Antibody variants against the PH domain of human PLEKHA1

An arginine on a strand of the target lay within reach of both antibody chains, at a site that ran on through a valine, an isoleucine and a proline into neighbouring polar loops. The target was the PH domain of human pleckstrin homology domain-containing family A member 1, and the binder was an antibody Fv. All structures and binding effects described here were computed, and none was measured.

Target sequence: AVIKAGYCVKQGAVMKNWKRRYFQLDENTIGYFKSELEKEPLRVIPLKEVHKVQECKQSDIMMRDNLFEIVTTSRTFYVQADSPEEMHSWIKAVSGAIV

Starting antibody: VH: QVQLQESGAELVRPGASVKLSCKASGYTFTIYFMNWVKQRPGQGLEWIGNIYPSKNFINYNQKFKDKATLTVDKSSNTAYIQLSSPTSEDSAVYYCTRYSSKERYWGQGTTLTVSA VL: DIQLTQSPALMSASPGEKVTMTCSASSSVEYMYWYQQKPRSSPKPWIYLTSNLASGVPARFSGSGSGTSYSLTISSMEAEDAATYYCQQSDIDSWTFGGGTKLELK

In silico complex, binder last:
Amino acid sequence: AVIKAGYCVKQGAVMKNWKRRYFQLDENTIGYFKSELEKEPLRVIPLKEVHKVQECKQSDIMMRDNLFEIVTTSRTFYVQADSPEEMHSWIKAVSGAIV
Amino acid sequence: QVQLQESGAELVRPGASVKLSCKASGYTFTIYFMNWVKQRPGQGLEWIGNIYPSKNFINYNQKFKDKATLTVDKSSNTAYIQLSSPTSEDSAVYYCTRYSSKERYWGQGTTLTVSA
Amino acid sequence: DIQLTQSPALMSASPGEKVTMTCSASSSVEYMYWYQQKPRSSPKPWIYLTSNLASGVPARFSGSGSGTSYSLTISSMEAEDAATYYCQQSDIDSWTFGGGTKLELK
Repeated sequence: AVIKAGYCVKQGAVMKNWKRRYFQLDENTIGYFKSELEKEPLRVIPLKEVHKVQECKQSDIMMRDNLFEIVTTSRTFYVQADSPEEMHSWIKAVSGAIV
Repeated sequence: QVQLQESGAELVRPGASVKLSCKASGYTFTIYFMNWVKQRPGQGLEWIGNIYPSKNFINYNQKFKDKATLTVDKSSNTAYIQLSSPTSEDSAVYYCTRYSSKERYWGQGTTLTVSA
Repeated sequence: DIQLTQSPALMSASPGEKVTMTCSASSSVEYMYWYQQKPRSSPKPWIYLTSNLASGVPARFSGSGSGTSYSLTISSMEAEDAATYYCQQSDIDSWTFGGGTKLELK
């Protein structure tokens, strides 16, 4: 059952470029797709591999508003929401699902 | 309590497909990636790929994409690796390993010998 | 693909010596993992998230590094530390192991 879904802009791992992705959270995973219409995810991140989700400390340096981090065992994902309200909504949803 | 029990040693002839298993217990099998790792005698570790059972989401190392097929049986909490057309280069110990933010568990390894 | 190069491939140390081995990545990674492996045994998790010791690992071990350069250090070698050590980067989509550093008791 999907807890939260929607488009965000995330920083790419290699080129550090920003790409629009359709994010989807359920009780066990957070993942993202190239678009809402795609059946196969680009990435599946088990919540058991997530340490924390928080506002990005580097948002001023990155010159991007509404930026949050998903800190995992492999890397930190930097994700931009559409608004401050939406950013906090994502942080709350993912943090609640981690427990 | 987490245990990954791998199948016993195998001796196969070249070309005869082989399927190795890893039975998991002590945790919720369906919500962790299961990884497979190859180690040839006297050599280092090579990651083959992983599978997330509840979504049947699979990642392969490009080197093994045409060699290995990863599957699961969720009802028996068992992960499988099938090796197509084995050659002597496939003779190795195969480990399954479960990964989480704090803990990593390894099976005891299955020795596969592909006879000449 | 991220290549991990461990140095040295083989080294020796006497009891009490400080040991340092390195792991270089072909491109930047955020975290490094280390495993200890003894003959006829599966690899044992040793260091996770670059610097955290796995359960049961003696305090004489430490890990450090960032970017493309990481290291494992033993402050004072003990006989039981003789083993092969592997570094590993883990992405959800891809793992890479280093070739290993074999540490022998001198």

Numbering ran sequentially along each chain. Residues labelled heavy-chain or light-chain belong to the antibody. Each design was built from, and compared with, the best one so far, called the incumbent.

Design 1. With heavy-chain S100K, the antibody was predicted to bind far less avidly than the incumbent. Heavy-chain Ser100, in CDR-H3, had only grazed target Glu49 and Thr73. Lysine might have paired with the glutamate, but no reliable complex emerged, perhaps because it was too long for the space or too near the like charge of target Lys48. The mutation was dropped.

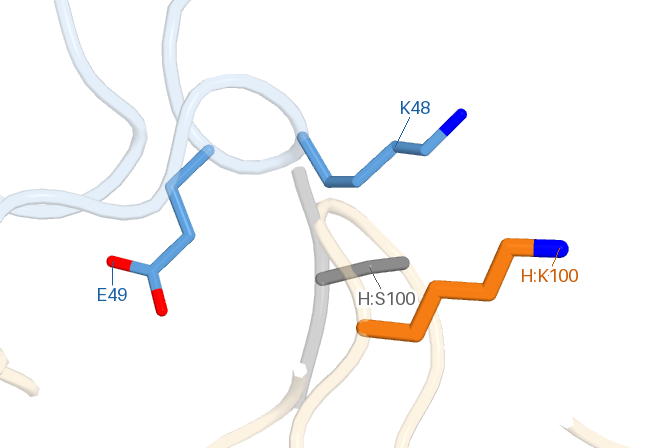
Heavy-chain S100K near target Lys48 and Glu49, with the old side chain in gray, the new one in orange and target residues in blue. Only one of the repeated predictions is pictured each time, with dashes for its possible hydrogen bonds; some don't hold up in repeat predictions, and the text doesn't count them.

Design 2. As long as heavy-chain F57L was included, the antibody was expected to underperform the incumbent by a wide margin. Heavy-chain Phe57 of CDR-H2 had lain across target Pro41, Leu42, Arg43 and Val44, whereas the leucine variant could not be placed with confidence. Hydrophobicity alone seemed insufficient on a stretch that a broad, flat ring could cover. Phenylalanine stayed.

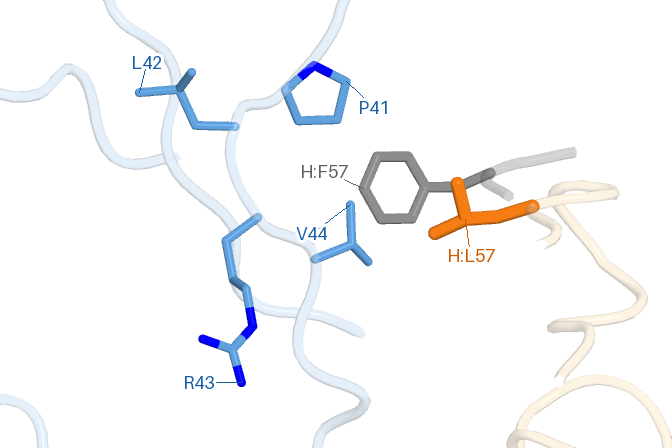
Heavy-chain F57L beside target Pro41, Leu42, Arg43 and Val44.

Design 3. Following heavy-chain Y32F, predicted binding was essentially unaltered. Both the old and the new ring at this CDR-H1 position rested against target Lys48, suggesting that the ring made the contact and the hydroxyl added little. The incumbent kept its tyrosine.

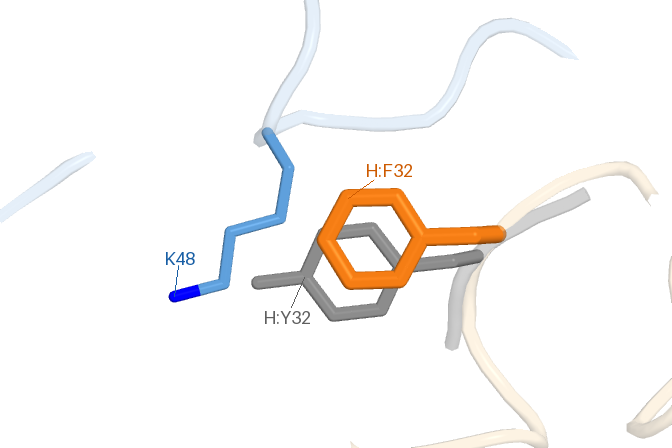
Heavy-chain Y32F beside target Lys48.

Design 4. The antibody carrying light-chain Y31E and D91Y was expected to bind much less avidly than the incumbent. Light-chain Tyr31 of CDR-L1 had leaned on target Thr73 and Ser74, and light-chain Asp91 of CDR-L3 had formed a salt bridge with target Arg43. The pair removed a ring from one place and put a bulky, neutral one in place of an acid at another, leaving no trustworthy binding geometry. Their effects could not be separated, and neither was kept.

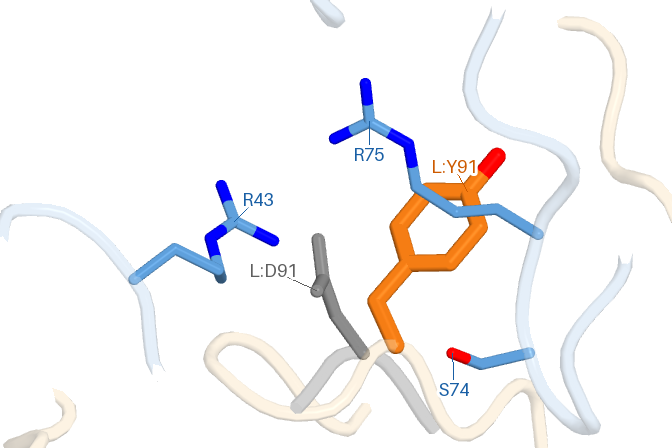
Light-chain D91Y near target Arg43, Ser74 and Arg75.

Design 5. With light-chain Y31E and I92M included, the antibody was predicted to fall far short of the incumbent. The ring against target Thr73 and Ser74 was again removed, while light-chain Ile92, which had met target Ile45, became a longer, more flexible methionine. No dependable complex resulted. Y31E, shared with the previous design, was a natural suspect, but it was never tested alone. Both mutations were discarded.

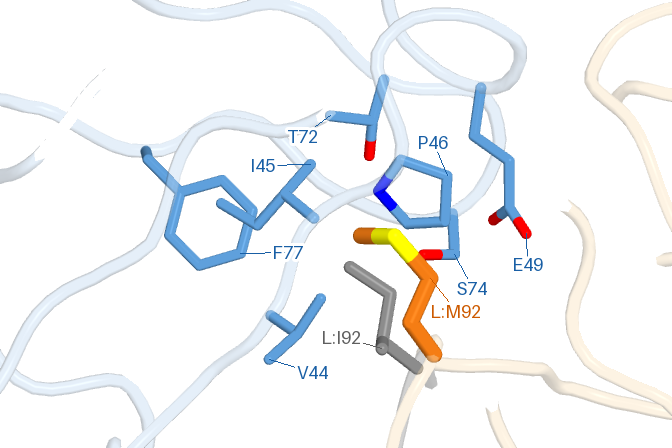
Light-chain I92M with nearby target residues including Ile45, Pro46 and Phe77.

Design 6. Following heavy-chain K55H, predicted binding was sharply reduced. Heavy-chain Lys55 of CDR-H2 had formed a salt bridge with target Asp26 while lying against Thr29 and Val44. Histidine, shorter and mostly uncharged at neutral pH, probably could not do both jobs, and the placement of the antibody became uncertain. Lysine was retained.

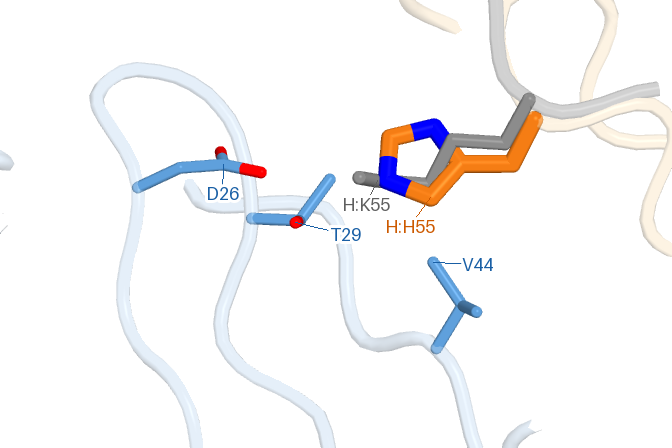
Heavy-chain K55H near target Asp26, Thr29 and Val44.

Design 7. The heavy-chain F33S variant was predicted to bind far less avidly than the incumbent. Heavy-chain Phe33 of CDR-H1 had sat against target Pro46, a favourable pairing of an aromatic face with a proline ring. Serine presumably left that surface uncovered, and no convincing bound arrangement was found. The mutation was rejected.

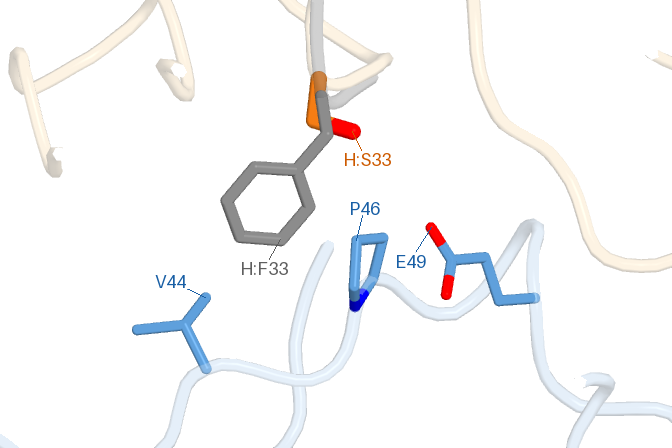
Heavy-chain F33S, laid onto the earlier design's pose, near target Val44, Pro46 and Glu49.

Design 8. As long as heavy-chain Y52H was present, the antibody was expected to trail the incumbent badly. Heavy-chain Tyr52 of CDR-H2 had covered target Thr29, Val44 and Pro46. The variant gave no reliable complex, possibly because a smaller, more polar ring suited this largely nonpolar patch poorly. Tyrosine stayed.

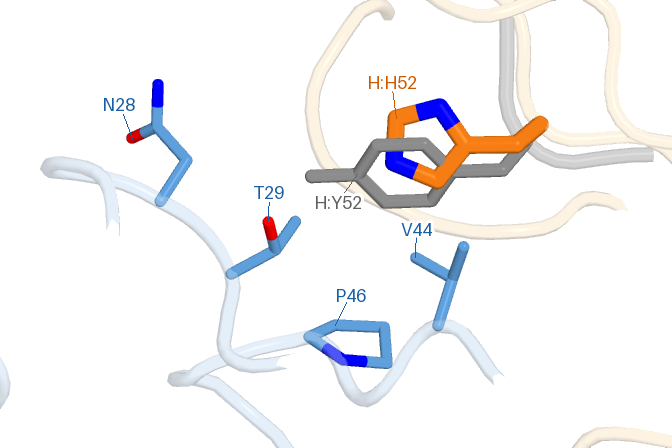
Heavy-chain Y52H, laid onto the earlier design's pose, near target Asn28, Thr29, Val44 and Pro46.

Design 9. Following light-chain Y31F, predicted binding was enhanced. Tyrosine had pressed on target Thr73 and Ser74, yet phenylalanine only brushed Thr72, Thr73 and Ser74, and light-chain Asp93 lost its packing against target Arg43. The contacts did not explain the gain, although shedding the hydroxyl may have eased the fit beside the loop. This design became the incumbent.

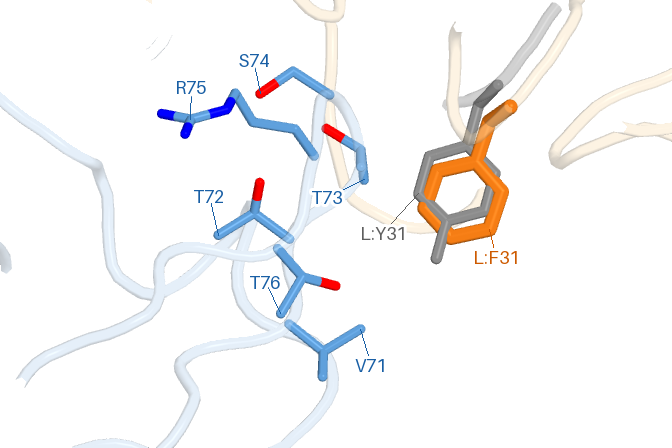
Light-chain Y31F beside the target stretch from Val71 to Thr76.

Design 10. With heavy-chain S101D and the light-chain reversion F31Y, the antibody was expected to bind far less avidly than the incumbent. Heavy-chain Ser101 of CDR-H3 had made a backbone-to-backbone hydrogen bond with target Lys48 and rested on Glu49, while light-chain Phe31 had lightly touched the Thr73 loop. The variant had no credible placement. It amounted to the starting antibody plus S101D, which cast suspicion on the aspartate, perhaps repelled by target Glu49. Neither mutation was carried forward.

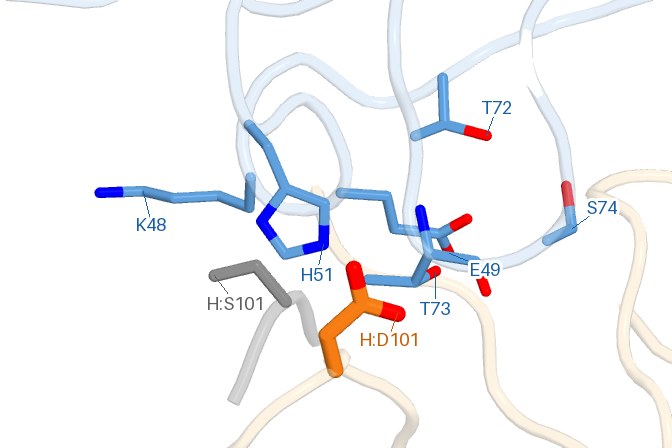
Heavy-chain S101D, laid onto the earlier design's pose, with target residues including Lys48, Glu49 and His51.

Design 11. With heavy-chain Y52N included, the antibody was predicted to underperform the incumbent severely. Asparagine replaced the ring over target Thr29, Val44 and Pro46 with a short amide, and the complex could not be modelled confidently. Together with the histidine result, this suggested that the position needed a large aromatic surface. The incumbent stood.

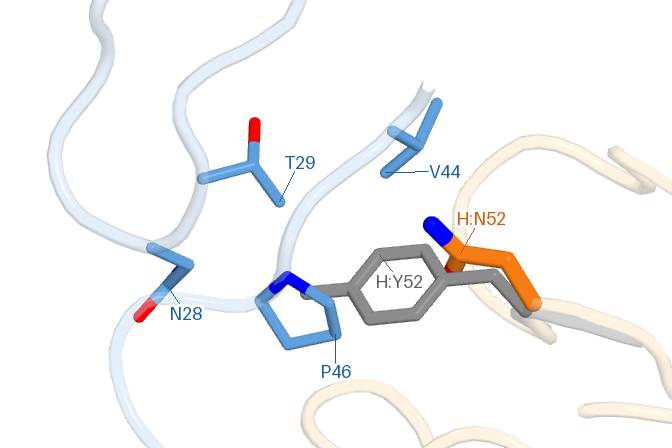
Heavy-chain Y52N, laid onto the earlier design's pose, near target Asn28, Thr29, Val44 and Pro46.

Design 12. Following heavy-chain S101L and light-chain E30N, predicted binding was greatly enhanced. Heavy-chain Leu101 kept the backbone hydrogen bond to target Lys48 and extended its packing from Glu49 to Val50 and His51. In CDR-L1, light-chain Glu30 had lain against target Arg75 and Thr76, hydrogen bonding to the latter. Its replacement, asparagine, still bonded to Thr76, but also to the target backbone at Thr72 and Arg75; it rested on Ser74 and paired its own backbone with those of Thr73 and Ser74.

The surroundings shifted too. Light-chain Val29 reached target Ser74, and light-chain Phe31 gained packing on His51 and a backbone hydrogen bond with Thr73. Light-chain Tyr33 lost its bond to target Thr73, light-chain Leu49 left His51, and heavy-chain Ile31 left Lys48. Wider nonpolar coverage and a closer polar fit were both plausible causes, but neither mutation was tested alone. Both entered the new incumbent.

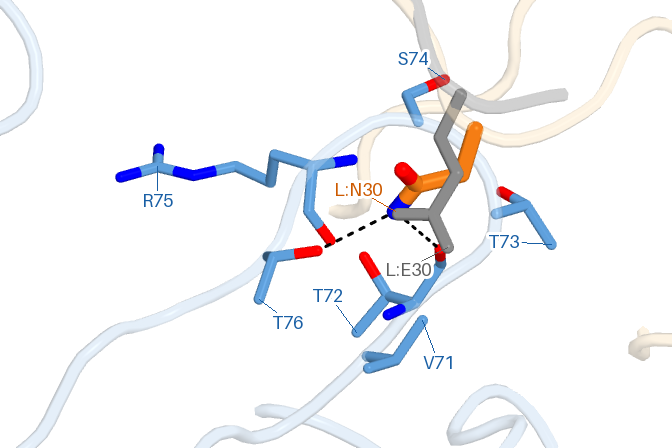
Light-chain E30N beside target Val71 to Thr76, with the old binder laid onto the new pose.

Design 13. The antibody with heavy-chain K55E and light-chain F31I was predicted to bind much less avidly than the incumbent. The first mutation put an acid where lysine had paired with target Asp26, and the second removed the ring lying on target His51 and Thr73. No reliable complex remained. Charge repulsion would fit the earlier hint that lysine mattered, but the lost ring could also have contributed. Both were dropped.

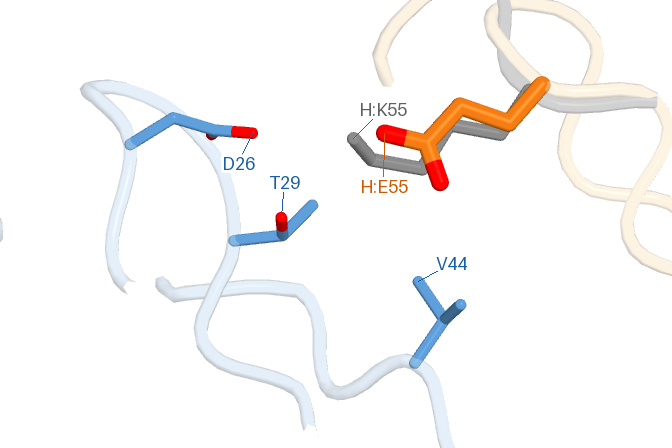
Heavy-chain K55E, laid onto the earlier design's pose, near target Asp26, Thr29 and Val44.

Design 14. As long as heavy-chain Y99S was included, the antibody was expected to outbind the incumbent. Heavy-chain Tyr99 of CDR-H3 had packed against target Glu49 and hydrogen bonded to Thr73, whereas serine merely skimmed Glu49. Meanwhile light-chain Ile92 left target Arg43 and Phe77 and settled against Pro46 and Glu49. Removing the bulky ring may have let CDR-L3 seat better. This design became the incumbent.

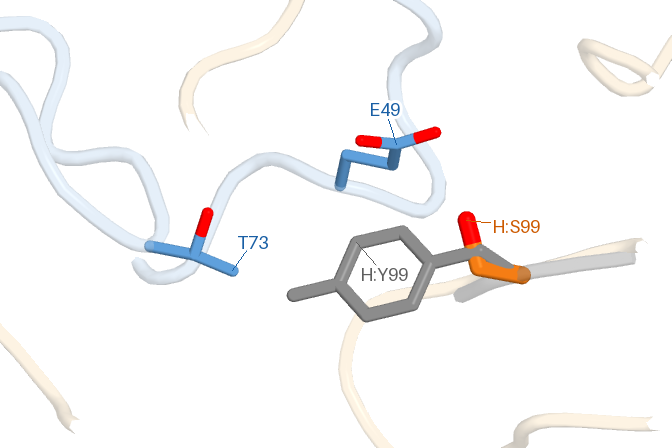
Heavy-chain Y99S near target Glu49 and Thr73.

Design 15. Following light-chain D91S, predicted binding was about the same. By this stage light-chain Asp91 no longer paired with target Arg43, instead resting on Ser74 and bonding to it through the backbone. Serine made only faint contact with target Thr73 and Ser74, and light-chain Ser90 lost a hydrogen bond to Thr73. These contacts seemed to matter little, and the incumbent was retained.

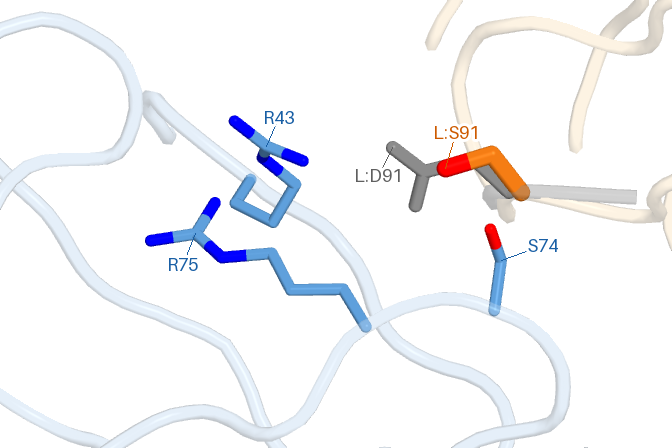
Light-chain D91S near target Arg43, Ser74 and Arg75.

The best antibody overall was design 14, carrying heavy-chain Y99S and S101L and light-chain E30N and Y31F. It had a confidently modelled interface and was predicted to bind far better than the starting antibody.

Final antibody: VH: QVQLQESGAELVRPGASVKLSCKASGYTFTIYFMNWVKQRPGQGLEWIGNIYPSKNFINYNQKFKDKATLTVDKSSNTAYIQLSSPTSEDSAVYYCTRSSLKERYWGQGTTLTVSA VL: DIQLTQSPALMSASPGEKVTMTCSASSSVNFMYWYQQKPRSSPKPWIYLTSNLASGVPARFSGSGSGTSYSLTISSMEAEDAATYYCQQSDIDSWTFGGGTKLELK

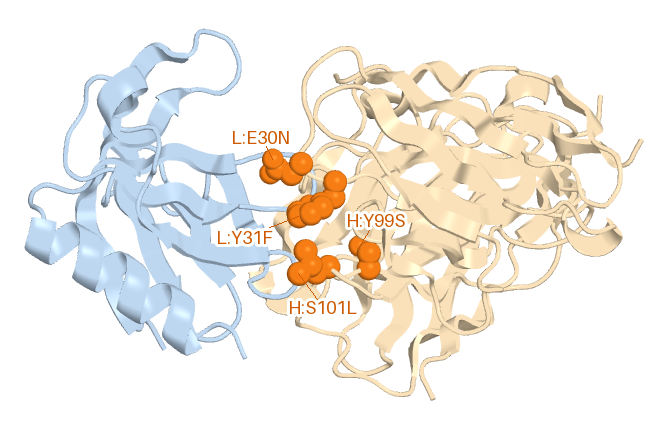
The whole final complex, with the target in pale blue, the binder in pale orange and the side chains that differ from the start as orange spheres.

The predictions favoured a heavy chain with large aromatic rings over the target's Pro41 to Pro46 stretch, supplied by Phe33, Tyr52 and Phe57, and with Lys55 reaching target Asp26. Heavy-chain position 32 accepted either tyrosine or phenylalanine against target Lys48. In CDR-H3, they favoured small residues at positions 99 and 100 and, as part of a paired change, leucine at 101 along target Glu49 to His51.

On the light chain, the preferred arrangement set the compact amide of Asn30, the other half of that pair, against the backbone of the target's Thr72 to Arg75 loop, with Phe31 alongside. Light-chain Ile92 covered target Ile45 and Pro46, and light-chain Asp93 paired with Arg43, while position 91 tolerated serine. The predictions argued against shrinking the heavy-chain rings at 33, 52 and 57, giving up the positive charge at heavy-chain 55, or placing lysine at heavy-chain 100, and probably also against acids at heavy-chain 101 and light-chain 31.